# Designing a minibinder for a RimI-like enzyme

The target is a ribosomal protein S18 acetylase RimI-like enzyme.

Target sequence: MPRVSLSSPGSSPPYTAPESIRMRPPPVTVPVRVRRAEVSDLDDLVALEESSFAHDRLSRAQYRRHLDSESAQVLVASANHRRFLGTAVVFFRRGSKVARLYSLATKPEARGKGVGSALIEAAEIAARAHRCRSLRLEVRTDNVAAIGIYERLGYTRIGTYPKYYQDGADALRFEKLFA

Starting binder sequence: MEEIPLKSKELLEELKKIFKKYKPKKRYRFPSEGEIVDAAIVRRDGRLYLRLVFYPIKNGKKAKDPEIIYFEVEEN

Here is the predicted structure of the unmutated complex.
Amino acid sequence: MPRVSLSSPGSSPPYTAPESIRMRPPPVTVPVRVRRAEVSDLDDLVALEESSFAHDRLSRAQYRRHLDSESAQVLVASANHRRFLGTAVVFFRRGSKVARLYSLATKPEARGKGVGSALIEAAEIAARAHRCRSLRLEVRTDNVAAIGIYERLGYTRIGTYPKYYQDGADALRFEKLFA
Amino acid sequence: MEEIPLKSKELLEELKKIFKKYKPKKRYRFPSEGEIVDAAIVRRDGRLYLRLVFYPIKNGKKAKDPEIIYFEVEEN
């Protein structure tokens, strides 16, 4: 298997190779990482759900069930290995090649830093790994910022559902077909 | 230096091309605990990222689900 190592020819203080043939970079910044959620994430997932949605909330029991389900994948975005930034929930239906991005939420301090886009891309990768050919979602018609993000990411409108949400708000339905 | 397994030789060549054009904005640690299966440059909110998709390897087994890491980069 081919292998890769990183060396940076920088103008900063030289990146010094470790004497023990190992690199130990200083822990200055940890990149955004998206992974499958684990039981240890439940408190953060529930807290974000409650702070993010006024209606149609997933309960703690629903999250716990989804963590073990073959028909769902809960994704967590983090920085510094442990700093929870946001989540996405993807549903799969037996016999369908269309995955559903059911939930997407980011903490306020994570907004404007590409975390939402990272979660959406991770959901697309999860859908492809589940042998789906597309990812669909619903979004409130009044959520102009989210609509813009989906359109820029290549989603197209495929429908509108009146009074879709518990508070009576309408939804747009989007879909992205994978190449 | 710890080596990171890659899915294919084609991916290695793509990574070499990427690193000729881009450099990490900060010092980052590559994931050493998994096999990298995809790499791409993505632009978000006026910033450039190297996106890596990898499958963690635990106890000699490749995980069923991938993980994704984003490193901020800039053009050389």
């Amino acid at each position: 298997m081919p292998r890769v190592s990183l060396s940076s020819p920088g103008s900063s203080p030289p990146y010094t190779a470790p004497e023990s043939i190992r690199m130990r970079p200083p822990p200055v910044t940890v990149p955004v990482r998206v992974r499958r959620a684990e039981v240890s994430d439940l408190d953060d997932l529930v807290a974000l759900e409650e702070s993010s949605f006024a209606h149609d909330r997933l309960s703690r029991a629903q999250y716990r069930r989804h963590l073990d389900s073959e028909s769902a994948q809960v994704l967590v975005a983090s920085a510094n290995h442990r700093r929870f930034l946001g989540t996405a929930v993807v549903f799969f239906r037996r016999g369908s090649k269309v995955a559903r991005l059911y939930s997407l939420a980011t903490k306020p301090e994570a907004r404007g830093k590409g975390v939402g886009s990272a979660l959406i891309e991770a959901a697309e990768i999860a859908a492809r790994a589940h042998r789906c050919r597309s990812l669909r979602l619903e979004v409130r018609t009044d959520n102009v910022a989210a609509i813009g993000i989906y359109e820029r990411l290549g989603y197209t409108r495929i429908g509108t559902y009146p009074k879709y949400y518990q508070d009576g708000a309408d939804a747009l339905r989007f879909e992205k077909l994978f190449a | 230096m710890e080596e990171i397994p890659l899915k294919s030789k084609e991916l290695l060549e793509e990574l070499k091309k990427i690193f000729k054009k881009y450099k990490p904005k900060k010092r980052y640690r590559f994931p050493s605990e998994g096999e990298i299966v995809d790499a791409a440059i993505v632009r978000r909110d006026g910033r450039l990222y190297l996106r890596l998709v990898f499958y963690p390897i635990k106890n000699g087994k490749k995980a069923k689900d991938p993980e994704i890491i984003y490193f901020e980069v800039e053009e050389n």

Every structure here, and every conclusion about binding, comes from computational prediction rather than measurement.

## The binder's outskirts and pairing strand

Would a binder mutant with Glu2Lys and Arg47Lys be predicted to bind better or worse than the starting design? Better, so it becomes the template, the design that receives the next edits. Position 2 has no lasting target contact, and Lys47 only grazes target Gly112, where arginine also grazed Lys113. The binder repositions, gaining backbone hydrogen bonds from its Arg27 and Arg29 to target Thr29, while its Tyr70 settles against target Glu121. These contacts may explain the gain, though neither edit makes them directly.

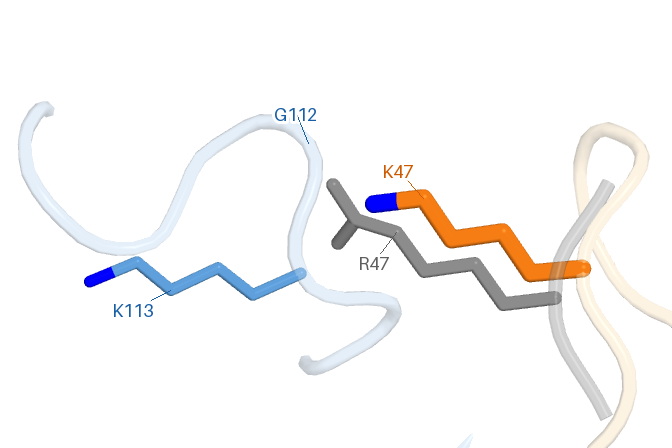
Arg47Lys near target Gly112 and Lys113, with the old side chain gray, the new one orange and target residues blue. These views use one predicted model apiece and draw its polar contacts as dashes; some don't hold up in repeat predictions, and the text doesn't count them.

If Tyr28Val and Glu67Tyr were adopted, would they be worth keeping? No, predicted binding declines sharply, and no reliable bound arrangement emerges. In the template, binder Tyr28 rests on target Thr29 and Pro31, while binder Glu67 forms a salt bridge with target Arg33 and leans on Arg35. Losing the broad ring, the negative charge or both could be responsible.

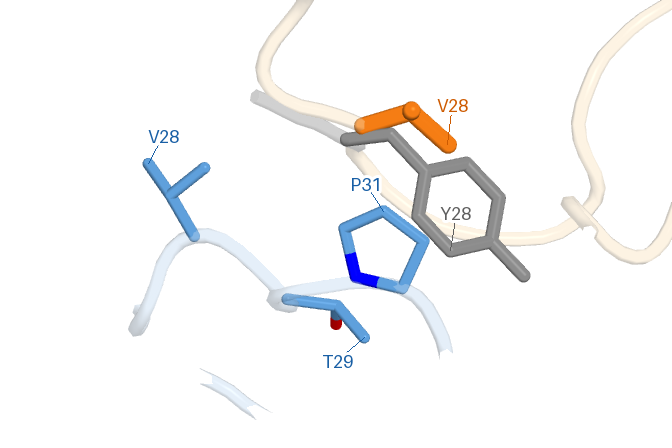
Tyr28Val, overlaid on the earlier design's pose, with target Val28, Thr29 and Pro31.

Does modelled binding get worse or better with Glu33Arg and Phe71Tyr? Most likely neither, and the template stays. Binder position 33 has no persistent contact with either charge. Tyr71 covers target Pro31 as phenylalanine did, so the added hydroxyl seems tolerated.

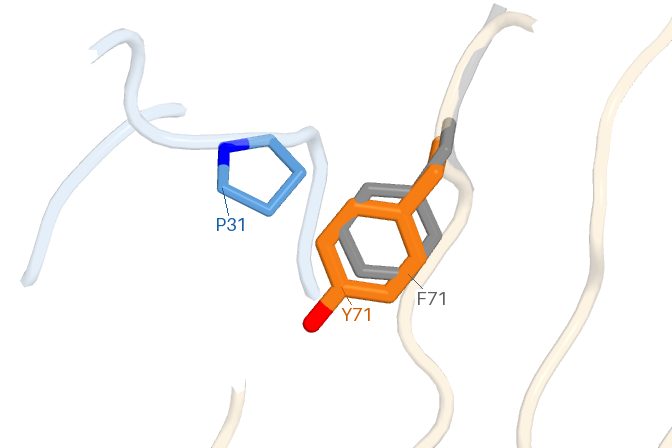
Phe71Tyr beside target Pro31.

What verdict would you give Asp65Ser with Phe71Trp? Unfavourable; predicted binding goes down. Ser65, in a binder loop, still touches target Arg36, but a hydrogen bond replaces the salt bridge. Trp71 keeps the contact with target Pro31, while binder Tyr70 loses its packing against target Glu121. The lost charge pairing or the bulkier ring may be costly, but their effects cannot be separated here.

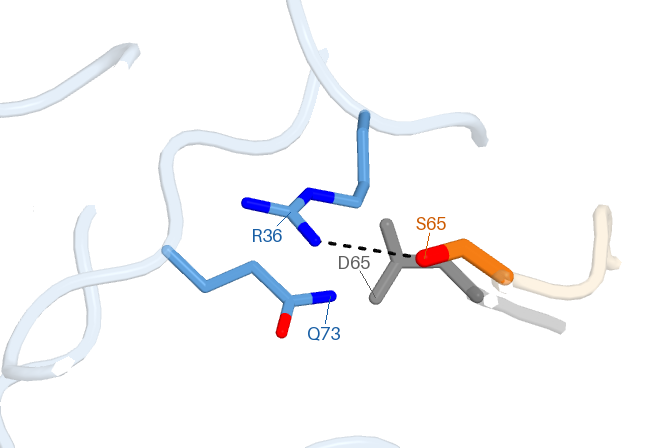
Asp65Ser with target Arg36 and Gln73.

## The loop along target Thr29 and the neighbouring sheet

Would the Arg27His and Tyr49Phe mutant be expected to bind better or worse than the template? Worse. His27 keeps the backbone hydrogen bond to target Thr29, while Phe49 gives up tyrosine's faint contact with target Lys113. The binder moves, but these small contact changes do not clearly explain the decline.

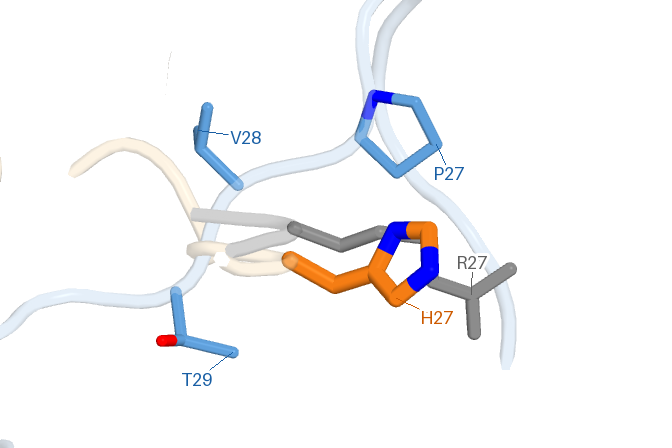
Arg27His with target Pro27, Val28 and Thr29, the old binder overlaid on the new pose.

Would Arg29Tyr and Pro56Ser be worth adopting? Not especially; computed binding barely changes. Binder Tyr29 retains the backbone hydrogen bond to target Thr29 and adds contact with target Val28 and Val30. Position 56 stays clear of the interface. Extra hydrophobic contact does not guarantee an improvement.

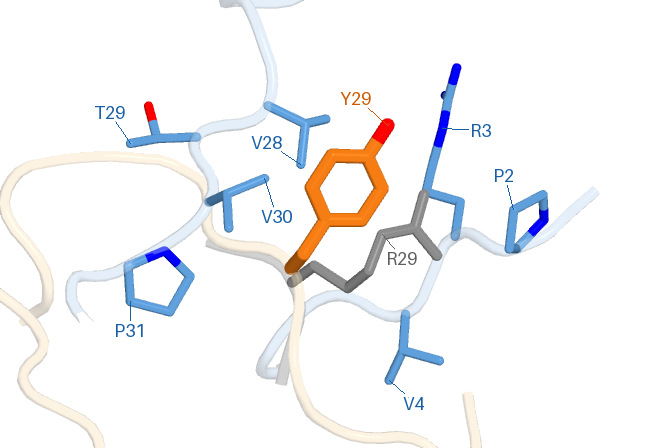
Arg29Tyr with target residues including Val28, Thr29 and Val30, the old binder overlaid on the new pose.

Is binding predicted to get worse or better with Arg44Lys and Tyr49Ile? Much worse, most likely. Both edits lie in the binder's sheet. Arg44 touches target Ser117 and forms a salt bridge with Glu121, whereas Lys44 ends up against target Tyr15. Ile49 meets target Val30 instead of skimming Lys113, and binder residues 26 to 28 lose their hold on target Thr29. Conservative-looking edits can evidently accompany a substantial rearrangement.

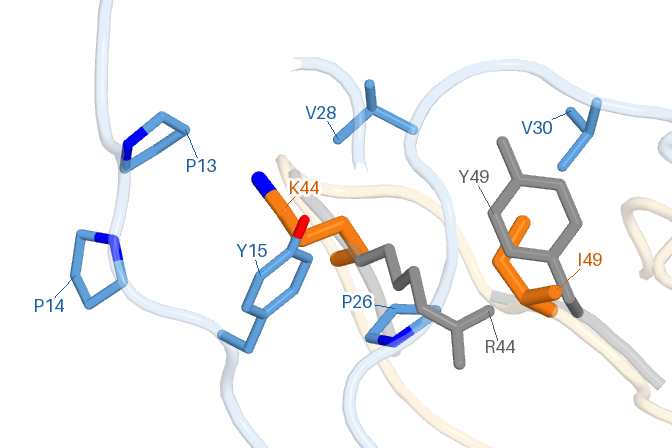
Arg44Lys and Tyr49Ile with target residues including Tyr15 and Val30, the old binder overlaid on the new pose.

How would you judge Lys26Tyr with Arg51Val? Unfavourably; modelled binding falls. Binder Lys26 lies against target Thr29, which tyrosine hardly reaches. The short, neutral Val51 cannot replace arginine's salt bridge to target Glu121, and binder Tyr70 also loses its packing there. The missing salt bridge is a plausible cause, although the loop edit may contribute.

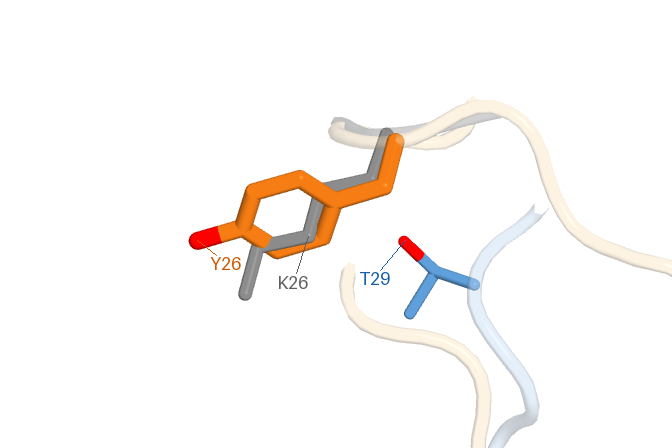
Lys26Tyr beside target Thr29.

## Around the target helix

Would the Arg44Leu and Phe54Val mutant be predicted to bind better or worse than the template? Better, and it becomes the new template. Leu44 keeps the contact with target Ser117 while giving up the salt bridge to Glu121, and Val54 drops a marginal contact with target Arg33. Binder Asp45 now touches target Gly114 and hydrogen-bonds to its backbone, and binder Glu67 lies more closely against target Arg33. A nonpolar side chain may suit the start of this helix, though either edit could drive the gain.

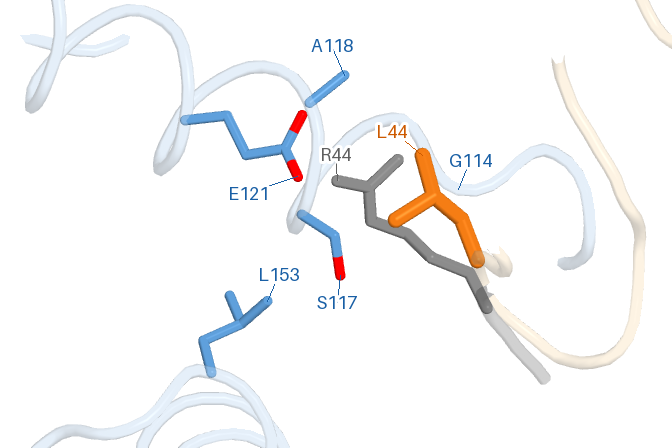
Arg44Leu with target Gly114, Ser117, Ala118, Glu121 and Leu153.

If Leu44Met and Ile68Val were adopted, would they be worth keeping? Not particularly; expected binding is about level, so the template stands. Met44 reaches target Ala118 as well as Ser117. Val68, on the binder strand that pairs with the target, preserves the backbone hydrogen bond to target Val34 and the contacts with Ala122 and Ile125. Binder Val53 also meets that isoleucine. Both edited sites seem to accept some variation in hydrophobic shape.

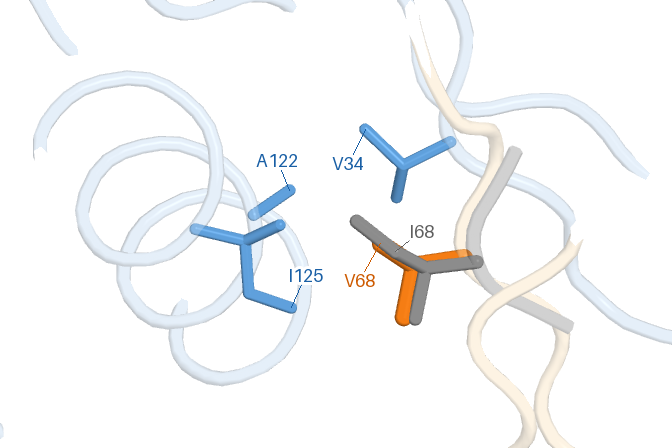
Ile68Val with target Val34, Ala122 and Ile125.

Does predicted binding get worse or better with Arg27Glu and Ile41Val? Worse, most likely. In this template, binder Arg27 lies along target Val28 and hydrogen-bonds to the backbones of Pro26 and Thr29. Glutamate only brushes Val28 and Thr29. Since position 41 makes no lasting target contact, the loosened loop is the likelier cause, consistent with the earlier decline of the His27 mutant.

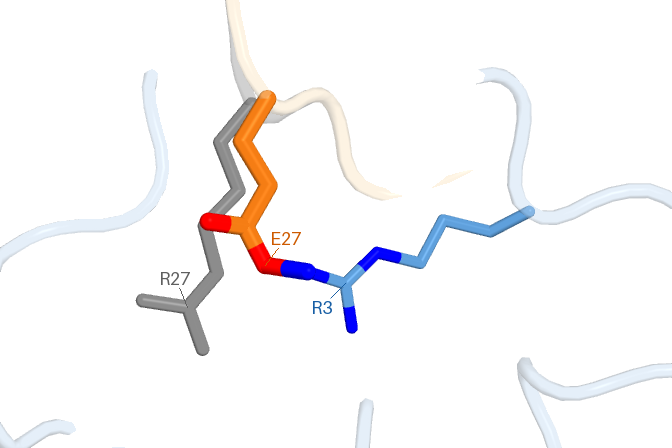
Arg27Glu with target Arg3, the old binder overlaid on the new pose.

What is your verdict on Tyr70Arg with Phe71Tyr? Unfavourable; computed binding drops. Like tyrosine, Arg70 pairs with the backbone of target Val32 and touches Ala118. It turns the hydrogen bond to target Glu121 into a salt bridge and adds hydrogen bonds to Ser117 and the Gly114 backbone. However, binder Leu44 and Asp45 lose their own contacts with those last residues. Tyr71 still covers target Pro31 and seemed tolerated earlier, so arginine probably costs more by displacing its neighbours than it gains.

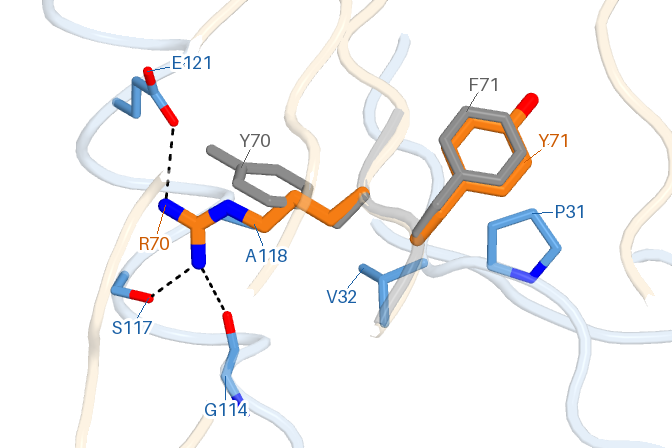
Tyr70Arg and Phe71Tyr with target Pro31, Val32, Gly114, Ser117, Ala118 and Glu121, the old binder overlaid on the new pose.

## The pairing strand and its surroundings

Should the Asp65Gln and Ile69Thr mutant bind better or worse than the template, by prediction? Neither; about the same. Gln65 touches target Arg36 without a salt bridge, and Thr69, branched like isoleucine, still meets target Pro31 and Arg33. Binder Leu44 and Tyr70 gain packing against target Glu121, while binder Asp45 and Tyr49 let go of the target's Lys113–Gly114 loop. The charge at position 65 appears dispensable here, which casts doubt on it as the sole reason the Ser65 mutant declined.

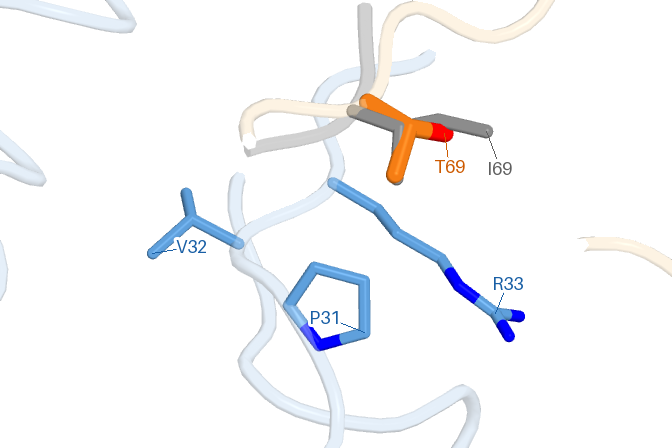
Ile69Thr with target Pro31, Val32 and Arg33.

Would Ile68Leu and Glu74Lys be worth keeping? Yes, predicted binding improves, and this mutant becomes the template. Leu68 keeps isoleucine's partners, target Val34, Ala122 and Ile125, while position 74 has no stable contact before or after. As the binder resettles, its Tyr70 gains packing against target Glu121, but its Asp45 leaves target Gly114 and its Glu67 loses packing against target Arg33. The contacts give no clear reason for the gain.

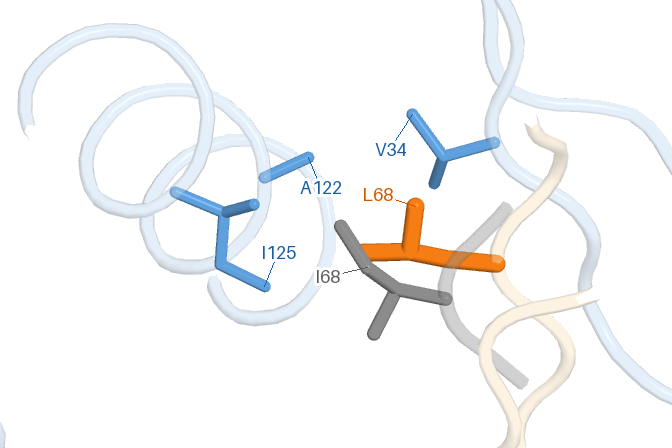
Ile68Leu with target Val34, Ala122 and Ile125.

Does modelled binding get worse or better with Ile4Leu and Leu68Ile? Most likely neither, so the template stays. Position 4, in a binder loop, has no persistent target contact. Restored Ile68 engages target Val34, Ala122 and Ile125 just as leucine does. Either isomer appears to fit, so leucine alone cannot safely be credited with the previous improvement.

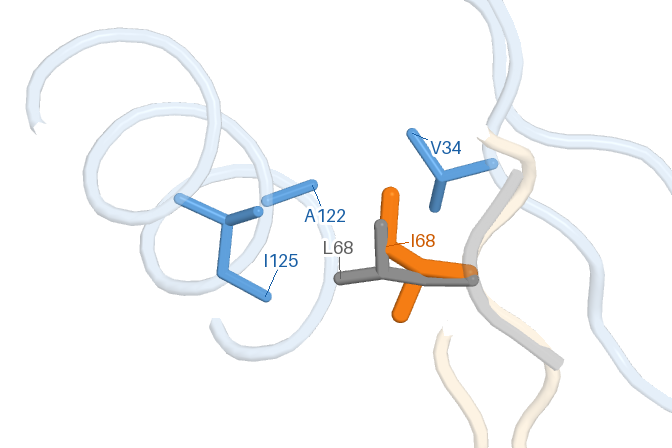
Leu68Ile with target Val34, Ala122 and Ile125, the old binder overlaid on the new pose.

What verdict would you give Tyr28Glu with Leu68Lys? Strongly unfavourable; predicted binding falls steeply. Glu28 touches target Val30 and Pro31 rather than Thr29 and Pro31, and binder Arg27 loses its backbone bond to target Thr29. Lys68 keeps leucine's contacts but brings a charge to the nonpolar target residues Ala122 and Ile125. Either edit could be damaging, and the earlier mutant lacking Tyr28 also fared very poorly.

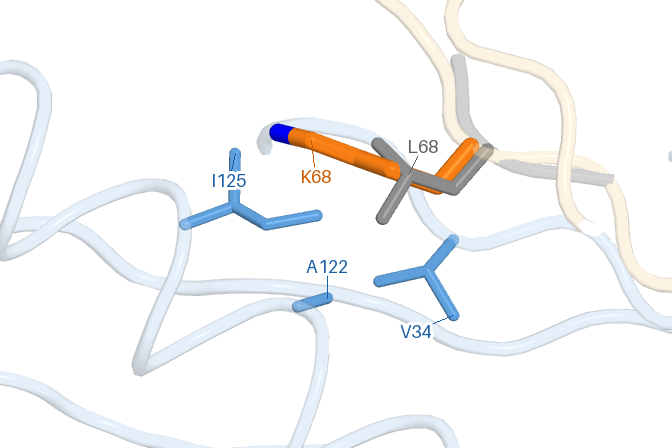
Leu68Lys with target Val34, Ala122 and Ile125.

Would the Phe30Ile and Tyr49Phe mutant be expected to bind better or worse than the template? About the same, and it is not carried forward. Position 30 makes no lasting contact, and Phe49 skims target Lys113 where tyrosine skims both Lys113 and Gly114. Binder Asp45 regains target Gly114, while binder Arg51 leaves target Ile125. The hydroxyl at position 49 seems unnecessary here, which points toward Arg27His in the earlier decline involving Tyr49Phe.

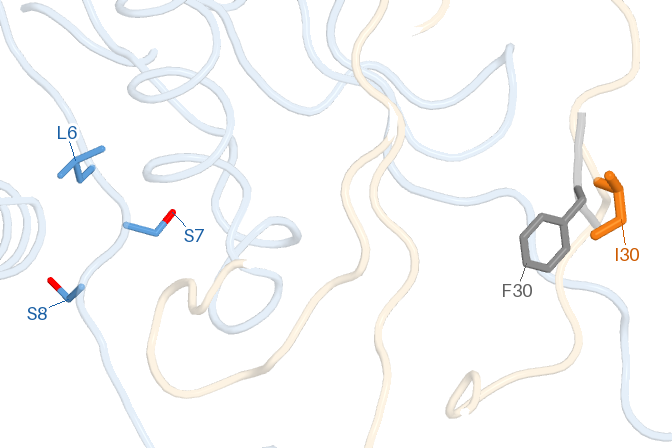
Phe30Ile with target Leu6, Ser7 and Ser8.

If Ile4Leu and Lys20Glu were adopted, would they be worth keeping? Yes, computed binding improves, and both are retained. Neither the binder's loop position 4 nor its helix position 20 holds a stable target contact, before or after. The binder moves, but direct contacts do not explain the gain. Ile4Leu also appeared in a neutral mutant, so Lys20Glu may contribute, perhaps through overall charge or the binder's own fold.

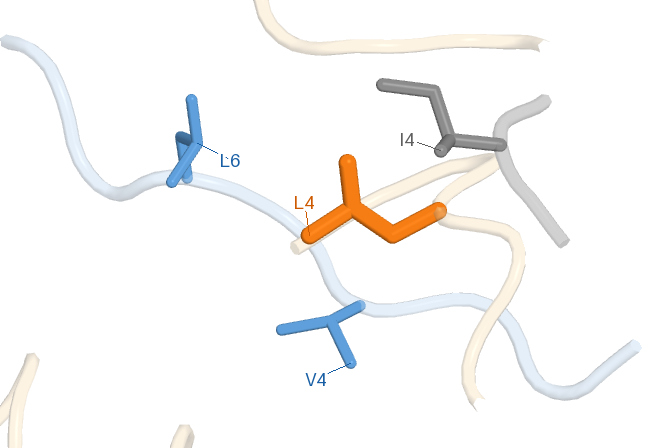
Ile4Leu with target Val4 and Leu6.

## What the target asks of a binder

This last mutant is the best overall, with a confidently modelled interface and far better predicted binding than the start. It carries Glu2Lys, Ile4Leu, Lys20Glu, Arg44Leu, Arg47Lys, Phe54Val, Ile68Leu and Glu74Lys.

Final binder sequence: MKELPLKSKELLEELKKIFEKYKPKKRYRFPSEGEIVDAAIVRLDGKLYLRLVVYPIKNGKKAKDPELIYFEVKEN

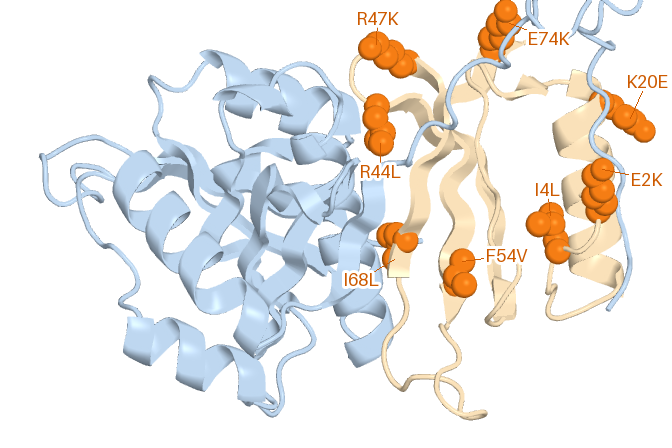
The final complex, with the target pale blue, the binder pale orange and side chains that differ from the start as orange spheres.

The predictions favour a binder strand that extends the target's sheet, with binder positions 68 and 70 hydrogen-bonded to the backbones of target Val34 and Val32. Position 68 suits leucine, isoleucine or valine against target Ala122 and Ile125. Position 70 suits tyrosine against target Ala118 and Glu121, and position 71 suits phenylalanine or tyrosine over target Pro31.

In the adjoining binder loop, they favour Lys26, Arg27 and the aromatic Tyr28 along target Pro26 to Pro31. Beside the target helix, they favour leucine or methionine at binder position 44, with Arg51 kept opposite target Glu121. Binder Glu67 supplies a negative partner for target Arg33, while the charge of binder Asp65, opposite target Arg36, looks more negotiable.

Because the edits came in pairs, individual preferences remain inferences. The predictions argue most strongly against the combinations that replaced binder Tyr28, including one with lysine at 68, and against Arg44Lys with Tyr49Ile. They also discourage replacing binder Arg27, or adding polar contacts at position 70 at the expense of its neighbours' fit.